# Mutating a minibinder against ribosomal protein bS6

How should a binder cover a surface where greasy side chains lie among charged ones? Covering hydrocarbon is generally favorable, but a polar group that loses its water needs another partner. Small ribosomal subunit protein bS6 from Bacillota poses this problem across its strands and neighboring loops.

Target sequence: MNKYEILYIIQNGIDDDQKSSTVEKYSKLVETLNGKVESVDKWGTKKYAYPIDYKNEGYYVLMNFEADDTVPAEIRRQMGNDENVVREMIIRK

Starting minibinder, 67 residues: MDLEPYVKARLKSTEPDLPENLEVYYDKKTGKVYIRAEGEEPVEVRKMKEPPSLREVLELIEEFLKQ

Here is the predicted structure of the unmutated complex.
């Protein structure tokens, strides 16, 4: 088991309930894959310093979790397919 | 490059020239931070005494993209 930190950005065009559902989706995914969520820190809506596709804001979420080495790749795969997640970056601590 | 990536990042975009995948490297011996866009050579972007936080990495990536 290793410690990871992932920052992901949810598109700002969905409402607060959908944003909360997305946050819950990924914390539950970690647990479904036998990981442990250490913390979820909602940074909130922030402007991008570099706009993409003429969008300049997103909802930032920082999740710290502990999981085996296969879990981060699956999380990133699902985020890649998730239309509500526009950016993500991950550190292995 | 002999370093392992410190950060792996993905930016989703329909823009044709924007890299989708970026890697950030930190060399503990020199304090140098590199960014490598997919298919490109690493570029030294900063020198830092400690590995950058994700907040600092976010800023470095966005500065890299503005050039």
């Amino acid at each position: 088991m290793n410690k990871y930190e992932i920052l992901y950005i949810i598109q700002n065009g969905i409402d607060d309930d959908q944003k909360s559902s997305t946050v819950e989706k990924y914390s539950k995914l970690v647990e479904t894959l036998n990981g442990k969520v250490e913390s979820v820190d909602k940074w909130g809506t922030k402007k991008y310093a570099y706009p993409i596709d003429y969008k300049n804001e997103g909802y930032y979420v920082l999740m710290n979790f502990e999981a085996d080495d296969t879990v981060p790749a699956e999380i990133r795969r699902q985020m890649g397919n998730d239309e509500n997640v526009v950016r993500e970056m991950i550190i292995r601590k | 490059m002999d370093l392992e990536p410190y950060v792996k990042a993905r930016l989703k975009s329909t823009e044709p020239d924007l890299p989708e995948n970026l890697e950030v490297y930190y060399d503990k011996k020199t304090g140098k931070v590199y960014i490598r866009a997919e298919g490109e050579e690493p570029v030294e972007v900063r020198k830092m005494k400690e590995p950058p936080s994700l907040r600092e990495v976010l800023e470095l990536i966005e500065e890299f993209l503005k050039q």

Every structure and every change in binding described here is computed rather than measured. Each variant mutates the working design, the best binder so far, and is compared with it.

## Isoleucine in place of Glu62, glutamate in place of Lys66

Problem: On the binder's helix, Glu62 forms a salt bridge with target Arg87 and a hydrogen bond to the backbone of target Ala49. Lys66 grazes the same target loop. What follows from replacing both?

Solution: The modelled interaction gets weaker. Both new side chains rest against target Tyr50, but Glu62's polar bonds disappear, as do binder Thr14's bonds to target Asp53. Either mutation could be responsible.

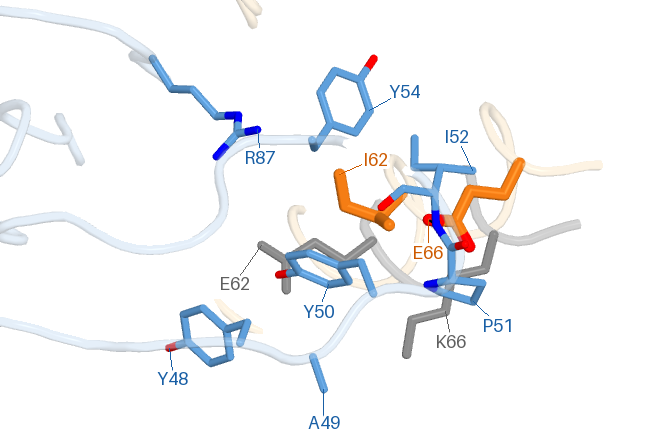
Isoleucine in place of Glu62 and glutamate in place of Lys66, with old side chains gray, new ones orange, and target residues including Tyr50 and Arg87 blue. Each close-up shows one of several predicted models, with close polar atoms joined by dashes; the text goes by what most predictions agree on, which may be fewer bonds.

## Asparagine in place of Ile61, tyrosine in place of Lys66

Problem: Ile61 only brushes target Met89, and Lys66 target Ala49 and Tyr50. Do an amide and a ring change matters?

Solution: The pair is predicted to be tolerated, and is not kept. Tyr66 meets target Tyr50 as binder Leu65 leaves it, perhaps an even trade, while Asn61 remains marginal.

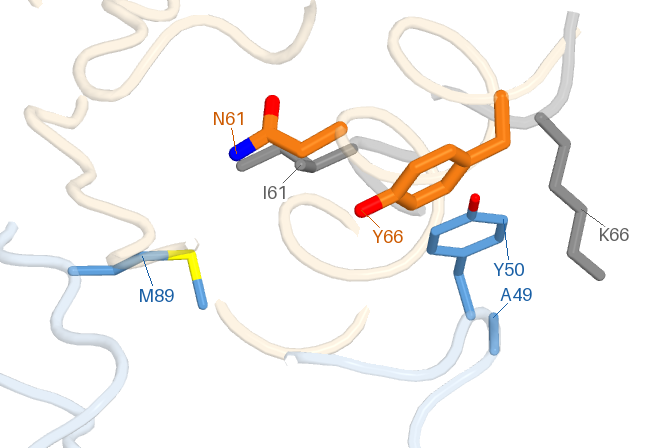
Asparagine in place of Ile61 and tyrosine in place of Lys66, with target Ala49, Tyr50 and Met89.

## Leucine in place of Glu62

Problem: What if leucine alone removes Glu62's bonds to target Ala49 and Arg87?

Solution: Predicted binding is about unchanged, and glutamate stays. Leu62 lies against target Tyr50, so nonpolar contact may compensate for the lost bonds.

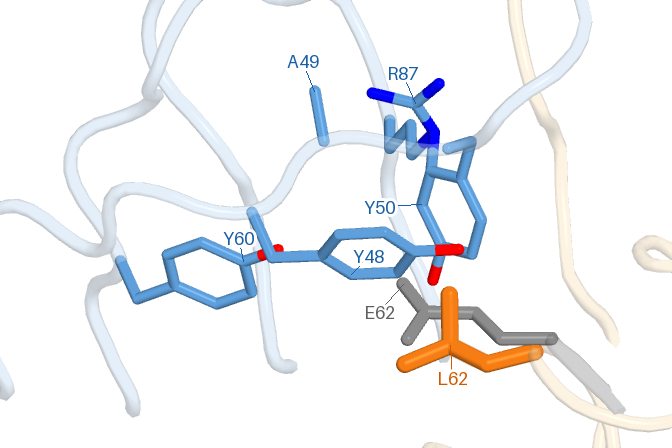
Leucine in place of Glu62, with target Ala49, Tyr50 and Arg87.

## Isoleucine in place of Lys12

Problem: From a binder loop, Lys12 hydrogen-bonds to the target backbone at Met79, Gly80, Asp82 and Val85. How does isoleucine fare?

Solution: It is predicted to be damaging. The main-chain bond to target Val86 survives, but the side-chain bonds vanish. Lysine's ammonium group probably suits the carbonyls exposed where the target's helix ends.

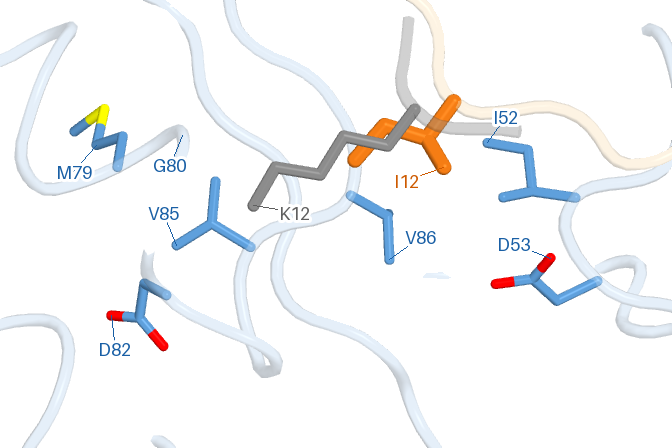
Isoleucine in place of Lys12, with target Met79, Gly80, Asp82 and Val85.

## Glutamate in place of Lys8, tyrosine in place of Ala9

Problem: In the binder's first strand, Lys8 pairs backbones with target Ile90, and Ala9 touches target Met89. What do reversed charge and added bulk bring?

Solution: This variant is a poorer predicted binder. Both contacts persist and Glu8 gains a salt bridge to target Arg76, so the contacts offer no clear explanation.

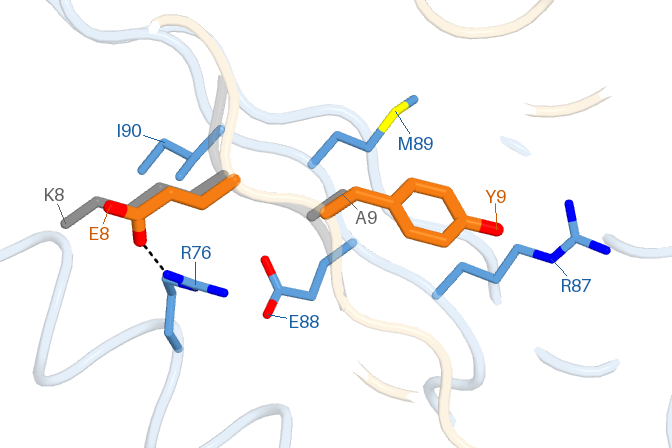
Glutamate in place of Lys8 and tyrosine in place of Ala9, with target Arg76, Met89 and Ile90.

## Histidine in place of Leu54

Problem: Leu54, on the binder's helix, nestles against target Glu5, Ile6, Met89 and Ile91. What does histidine do here?

Solution: It is predicted to diminish binding, although it hydrogen-bonds to target Glu5 and also reaches target Leu7 and Leu62. Burying a polar ring among mostly greasy neighbors may cost more than the bond repays.

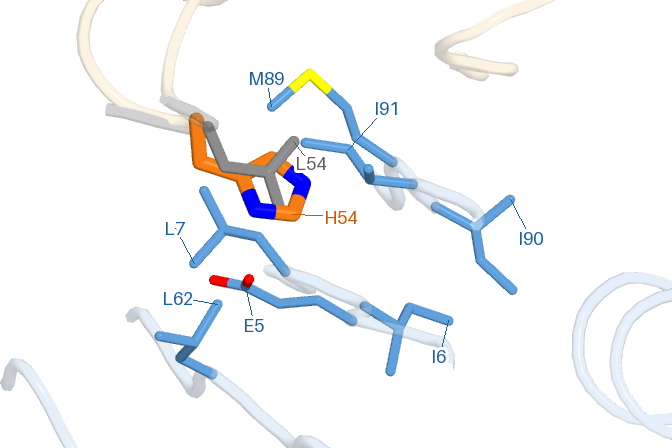
Histidine in place of Leu54, with target Glu5, Leu7, Met89 and Ile91.

## Tyrosine in place of Leu54

Problem: How does tyrosine compare with leucine on that same patch around target Met89 and Ile91?

Solution: The modelled interaction weakens. Tyr54 cannot be placed reliably, so crowding by the larger ring is only a guess.

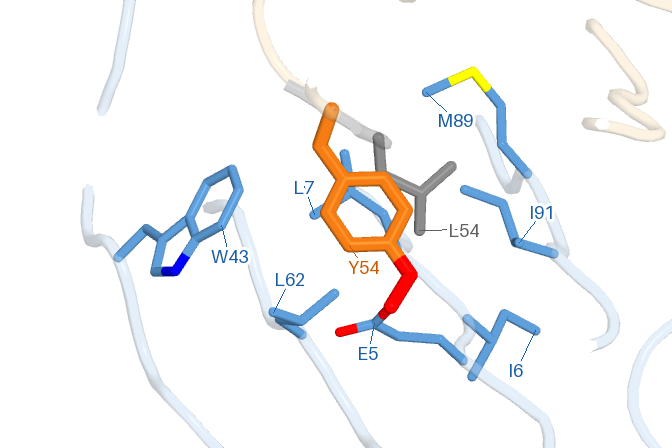
Tyrosine in place of Leu54, with target Glu5, Trp43, Met89 and Ile91.

## Tyrosine in place of Ala9, methionine in place of Leu18

Problem: Ala9 contacts target Met89, while loop residue Leu18 leans on target Tyr50 and Ile52. What happens when both change?

Solution: The pair is predicted to be damaging. Tyr9 still meets target Met89, but Met18 hardly reaches the target, which may explain the loss. Tyr9 also remains suspect, since both variants containing it fall behind.

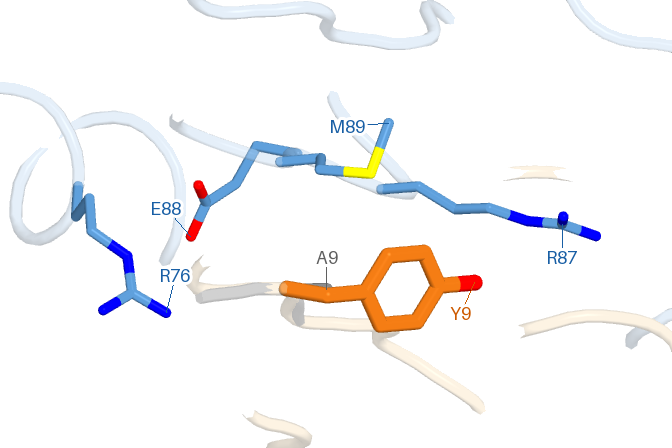
Tyrosine in place of Ala9, with target Arg76, Glu88 and Met89.

## Asparagine in place of Leu58

Problem: Leu58, on the binder's helix, sits against target Tyr60 and Met89. What does a small amide do there?

Solution: It is predicted to boost binding, and this variant becomes the working design. Asn58 still touches target Met89 and hydrogen-bonds to target Tyr60 and Arg87, probably satisfying polar groups that leucine cannot.

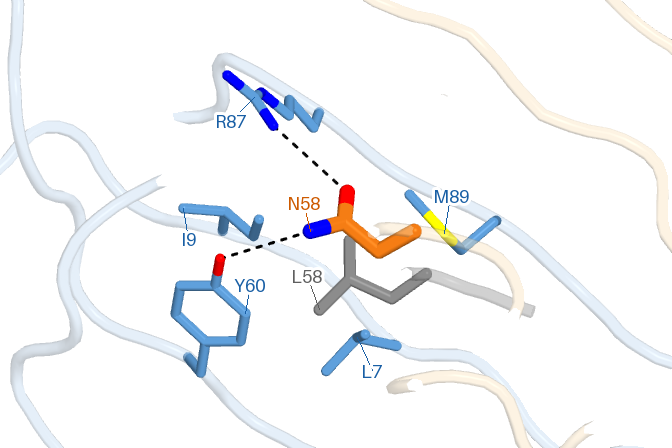
Asparagine in place of Leu58, with target Tyr60, Arg87 and Met89.

## Lysine in place of Thr14, glutamine in place of Glu62

Problem: Loop residue Thr14 hydrogen-bonds to target Asp53, and Glu62 pairs with target Arg87. How does a more positive binder fare?

Solution: It is a poorer predicted binder. Lys14 scarcely meets target Asp53 despite its opposite charge. Gln62 keeps the bond to target Ala49 but lacks the salt bridge. Either loss may matter.

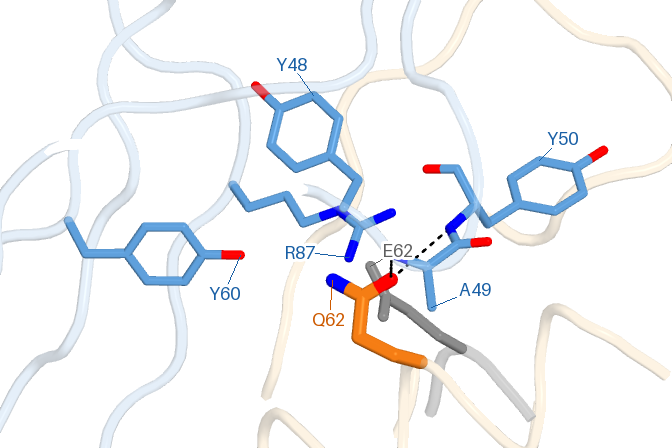
Glutamine in place of Glu62, with target Ala49, Tyr60 and Arg87.

## Isoleucine in place of Lys8, histidine in place of Thr14

Problem: Lys8's backbone bonds to target Ile90, and Thr14 holds target Asp53 by both backbone and side chain. What do isoleucine and histidine change?

Solution: The modelled interaction gets weaker. Ile8's backbone bonds to target Arg76 instead, while His14 bonds to target Asp53 by its side chain alone. Disturbed backbone bonding is a plausible cause.

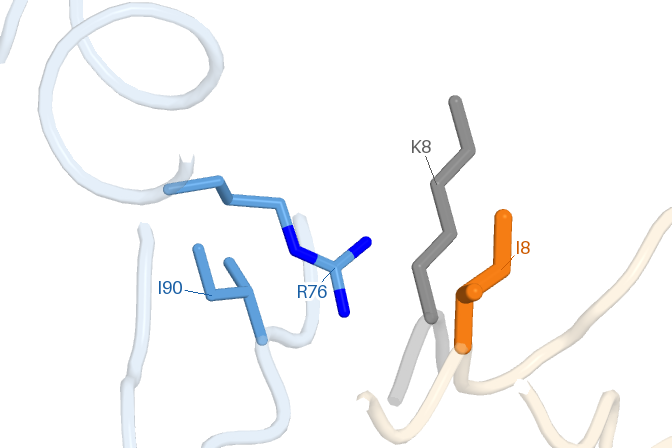
Isoleucine in place of Lys8, with target Arg76 and Ile90.

## Glutamine in place of Leu54, threonine in place of Asn58

Problem: Leu54 covers the patch around target Leu7 and Ile91, and Asn58 bonds to target Tyr60 and Arg87. What comes of these polar replacements?

Solution: They are predicted to diminish binding greatly. Gln54 bonds to the backbone of target Met89, but Thr58 makes only glancing contacts. A buried amide at 54 and the lost bonds at 58 may both contribute.

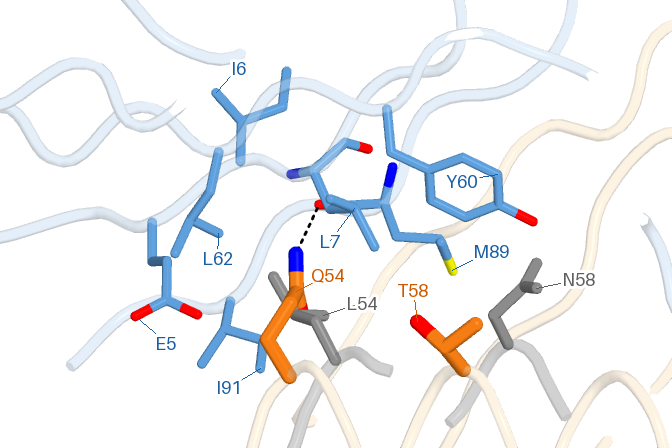
Glutamine in place of Leu54 and threonine in place of Asn58, with target Leu7, Tyr60 and Met89.

## Glutamate in place of Lys12, lysine in place of Ser13

Problem: Lys12 engages the target backbone around Gly80, and Ser13 bonds to target Asp53. What if the positive charge moves along by one residue?

Solution: The change is predicted to be damaging. Glu12 forms a salt bridge with target Arg87 and Lys13 bonds to target Gly80. These apparently cannot replace Lys12's network and binder Thr14's hold on target Asp53, which also goes.

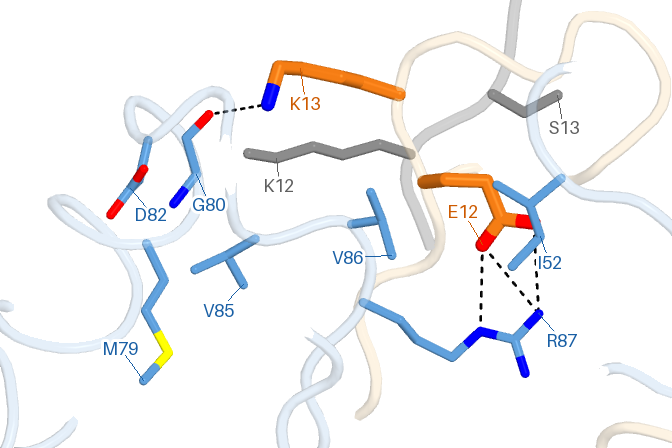
Glutamate in place of Lys12 and lysine in place of Ser13, with target Gly80, Val86 and Arg87.

## Aspartate in place of Asn21, tyrosine in place of Arg55

Problem: Asn21, in the binder's second strand, has no lasting target contact, while helix residue Arg55 rests on target Trp43. How do an acid and a ring compare?

Solution: The pair is predicted to be advantageous, and both enter the working design. Tyr55 spreads across target Trp43, Lys46 and Tyr60, whereas Asp21 only skims target Arg76. Broader packing and less positive charge near target Lys46 may help, though neither mutation is tested alone.

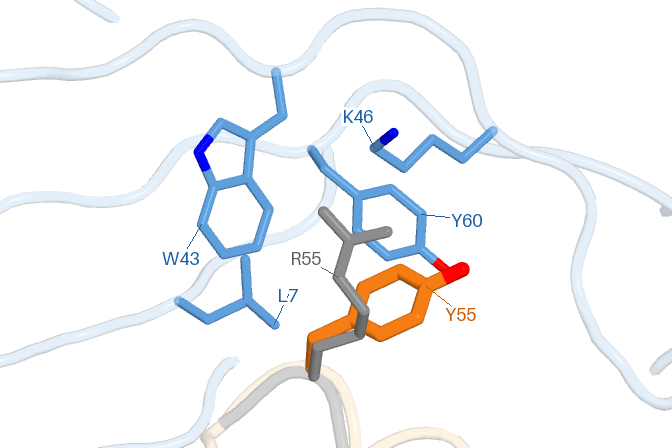
Tyrosine in place of Arg55, with target Trp43, Lys46 and Tyr60.

## Valine in place of Pro5, asparagine in place of Glu15

Problem: Pro5 makes no persistent target contact. Glu15 hydrogen-bonds with target Asp53 but brings like charges together. What follows from these loop mutations?

Solution: The modelled interaction gets stronger, and both are carried forward. Val5 stays off the target, and Asn15 just grazes target Asp53. Relief of repulsion is plausible, although valine could act through the binder's own fold.

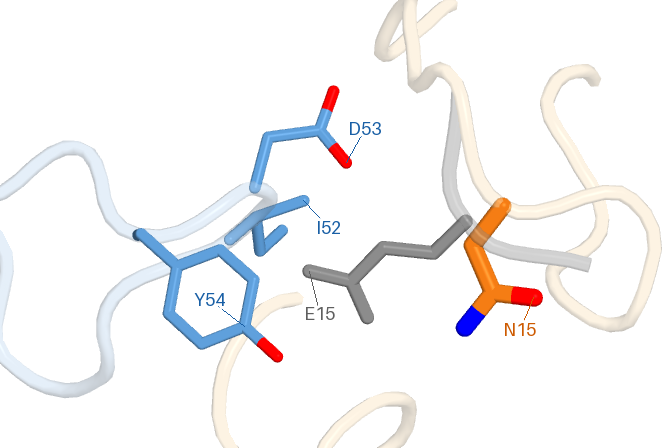
Asparagine in place of Glu15, with target Ile52, Asp53 and Tyr54.

## Phenylalanine in place of Asn58

Problem: Asn58 bridges target Tyr60 and Arg87. What does an aromatic ring offer instead?

Solution: This variant is a far poorer predicted binder. Phe58 presses against target Ile9, Tyr60, Arg87 and Met89 without hydrogen bonds, probably crowding polar groups and leaving them unpartnered.

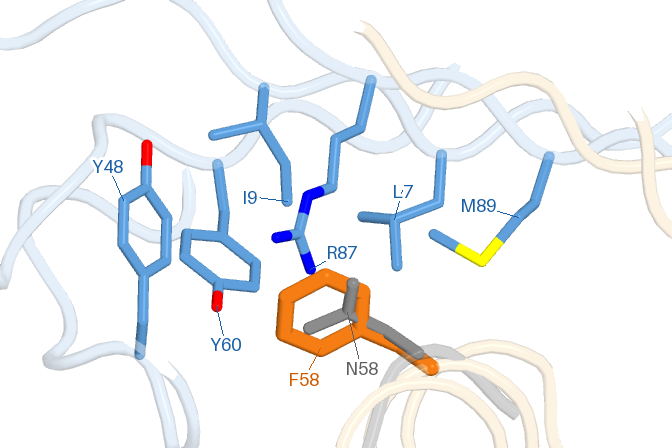
Phenylalanine in place of Asn58, with target Ile9, Tyr60 and Arg87.

## Asparagine in place of Ser13, tryptophan in place of Asn58

Problem: Ser13 now only brushes target Ile52 and Asp53, while Asn58 bonds to target Tyr60 and Arg87. What about an amide at 13 and a hydrogen-bonding ring at 58?

Solution: The modelled interaction becomes much weaker. Yet Trp58 packs widely and bonds to target Tyr60, and Asn13 bonds to target Arg87. The contacts do not explain this, although excess bulk at 58 would fit the phenylalanine result.

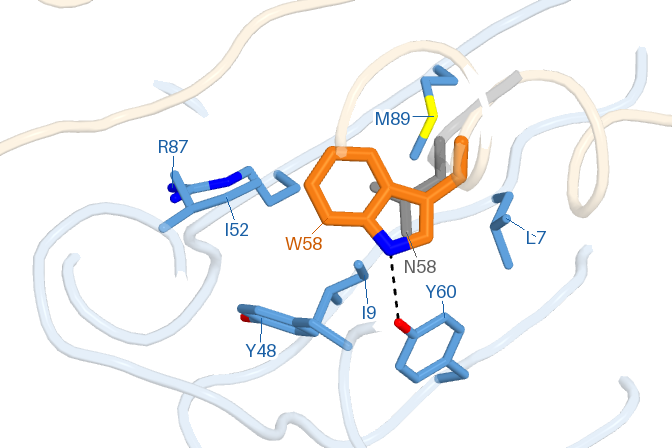
Tryptophan in place of Asn58, with target Tyr48, Tyr60 and Arg87.

## Isoleucine in place of Tyr6, tryptophan in place of Glu62

Problem: Strand residue Tyr6 lies on target Ile91. Glu62 now bonds to the target backbone at Ala49 and Tyr50, and to target Arg87. What do these replacements do?

Solution: They are predicted to be severely damaging. Ile6 nearly loses touch, and Trp62 contacts target Tyr48, Ile52 and Arg87 without polar bonds. Both changes may contribute.

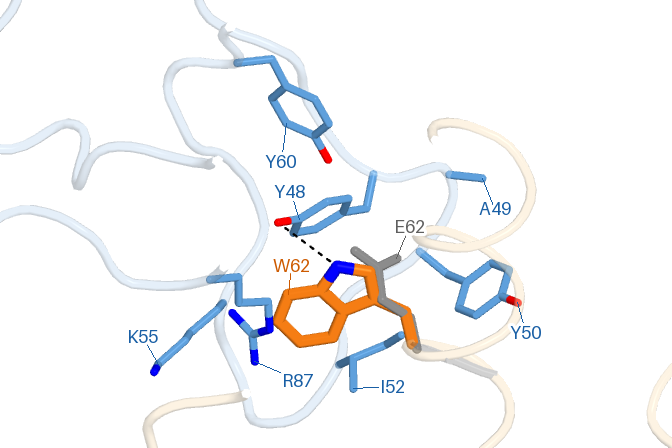
Tryptophan in place of Glu62, with target Tyr48, Ile52 and Arg87.

## What this target wants

The best design is a far better predicted binder than the start, with a confidently modelled interface. It carries valine in place of Pro5, asparagine in place of Glu15, aspartate in place of Asn21, tyrosine in place of Arg55 and asparagine in place of Leu58.

Final sequence: MDLEVYVKARLKSTNPDLPEDLEVYYDKKTGKVYIRAEGEEPVEVRKMKEPPSLYEVNELIEEFLKQ

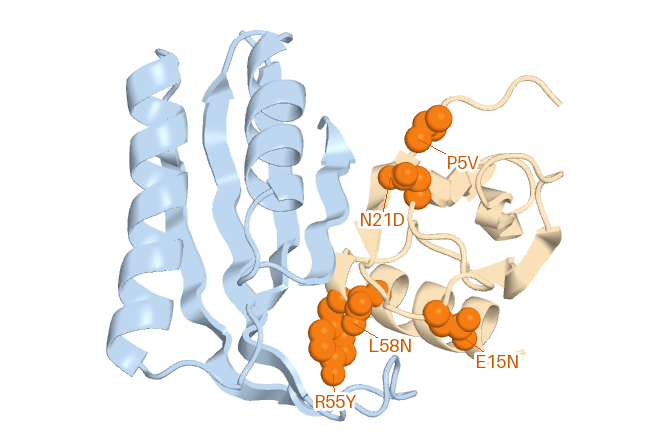
The final complex, with the target pale blue, the binder pale orange, and side chains that differ from the start as orange spheres.

The predictions favor a binder whose backbone at positions 8, 10 and 12 pairs with target Ile90, Glu88 and Val86. In the binder's loop, they favor lysine at 12 for the target's carbonyls, threonine at 14 for target Asp53, and probably a neutral residue at 15.

On the binder's helix, they favor leucine at 54 for the greasy patch, probably tyrosine at 55 beside target Trp43, and compact asparagine at 58 to bond with target Tyr60 and Arg87. Glutamate at 62 links that arginine to the target's loop, although leucine is tolerated there in the starting design.

They disfavor polar or aromatic replacements at binder position 54, large rings at 58 and the loss of Lys12. Extra contacts alone do not ensure stronger predicted binding, which seems to depend on matching each side chain's size and polarity to its neighbors.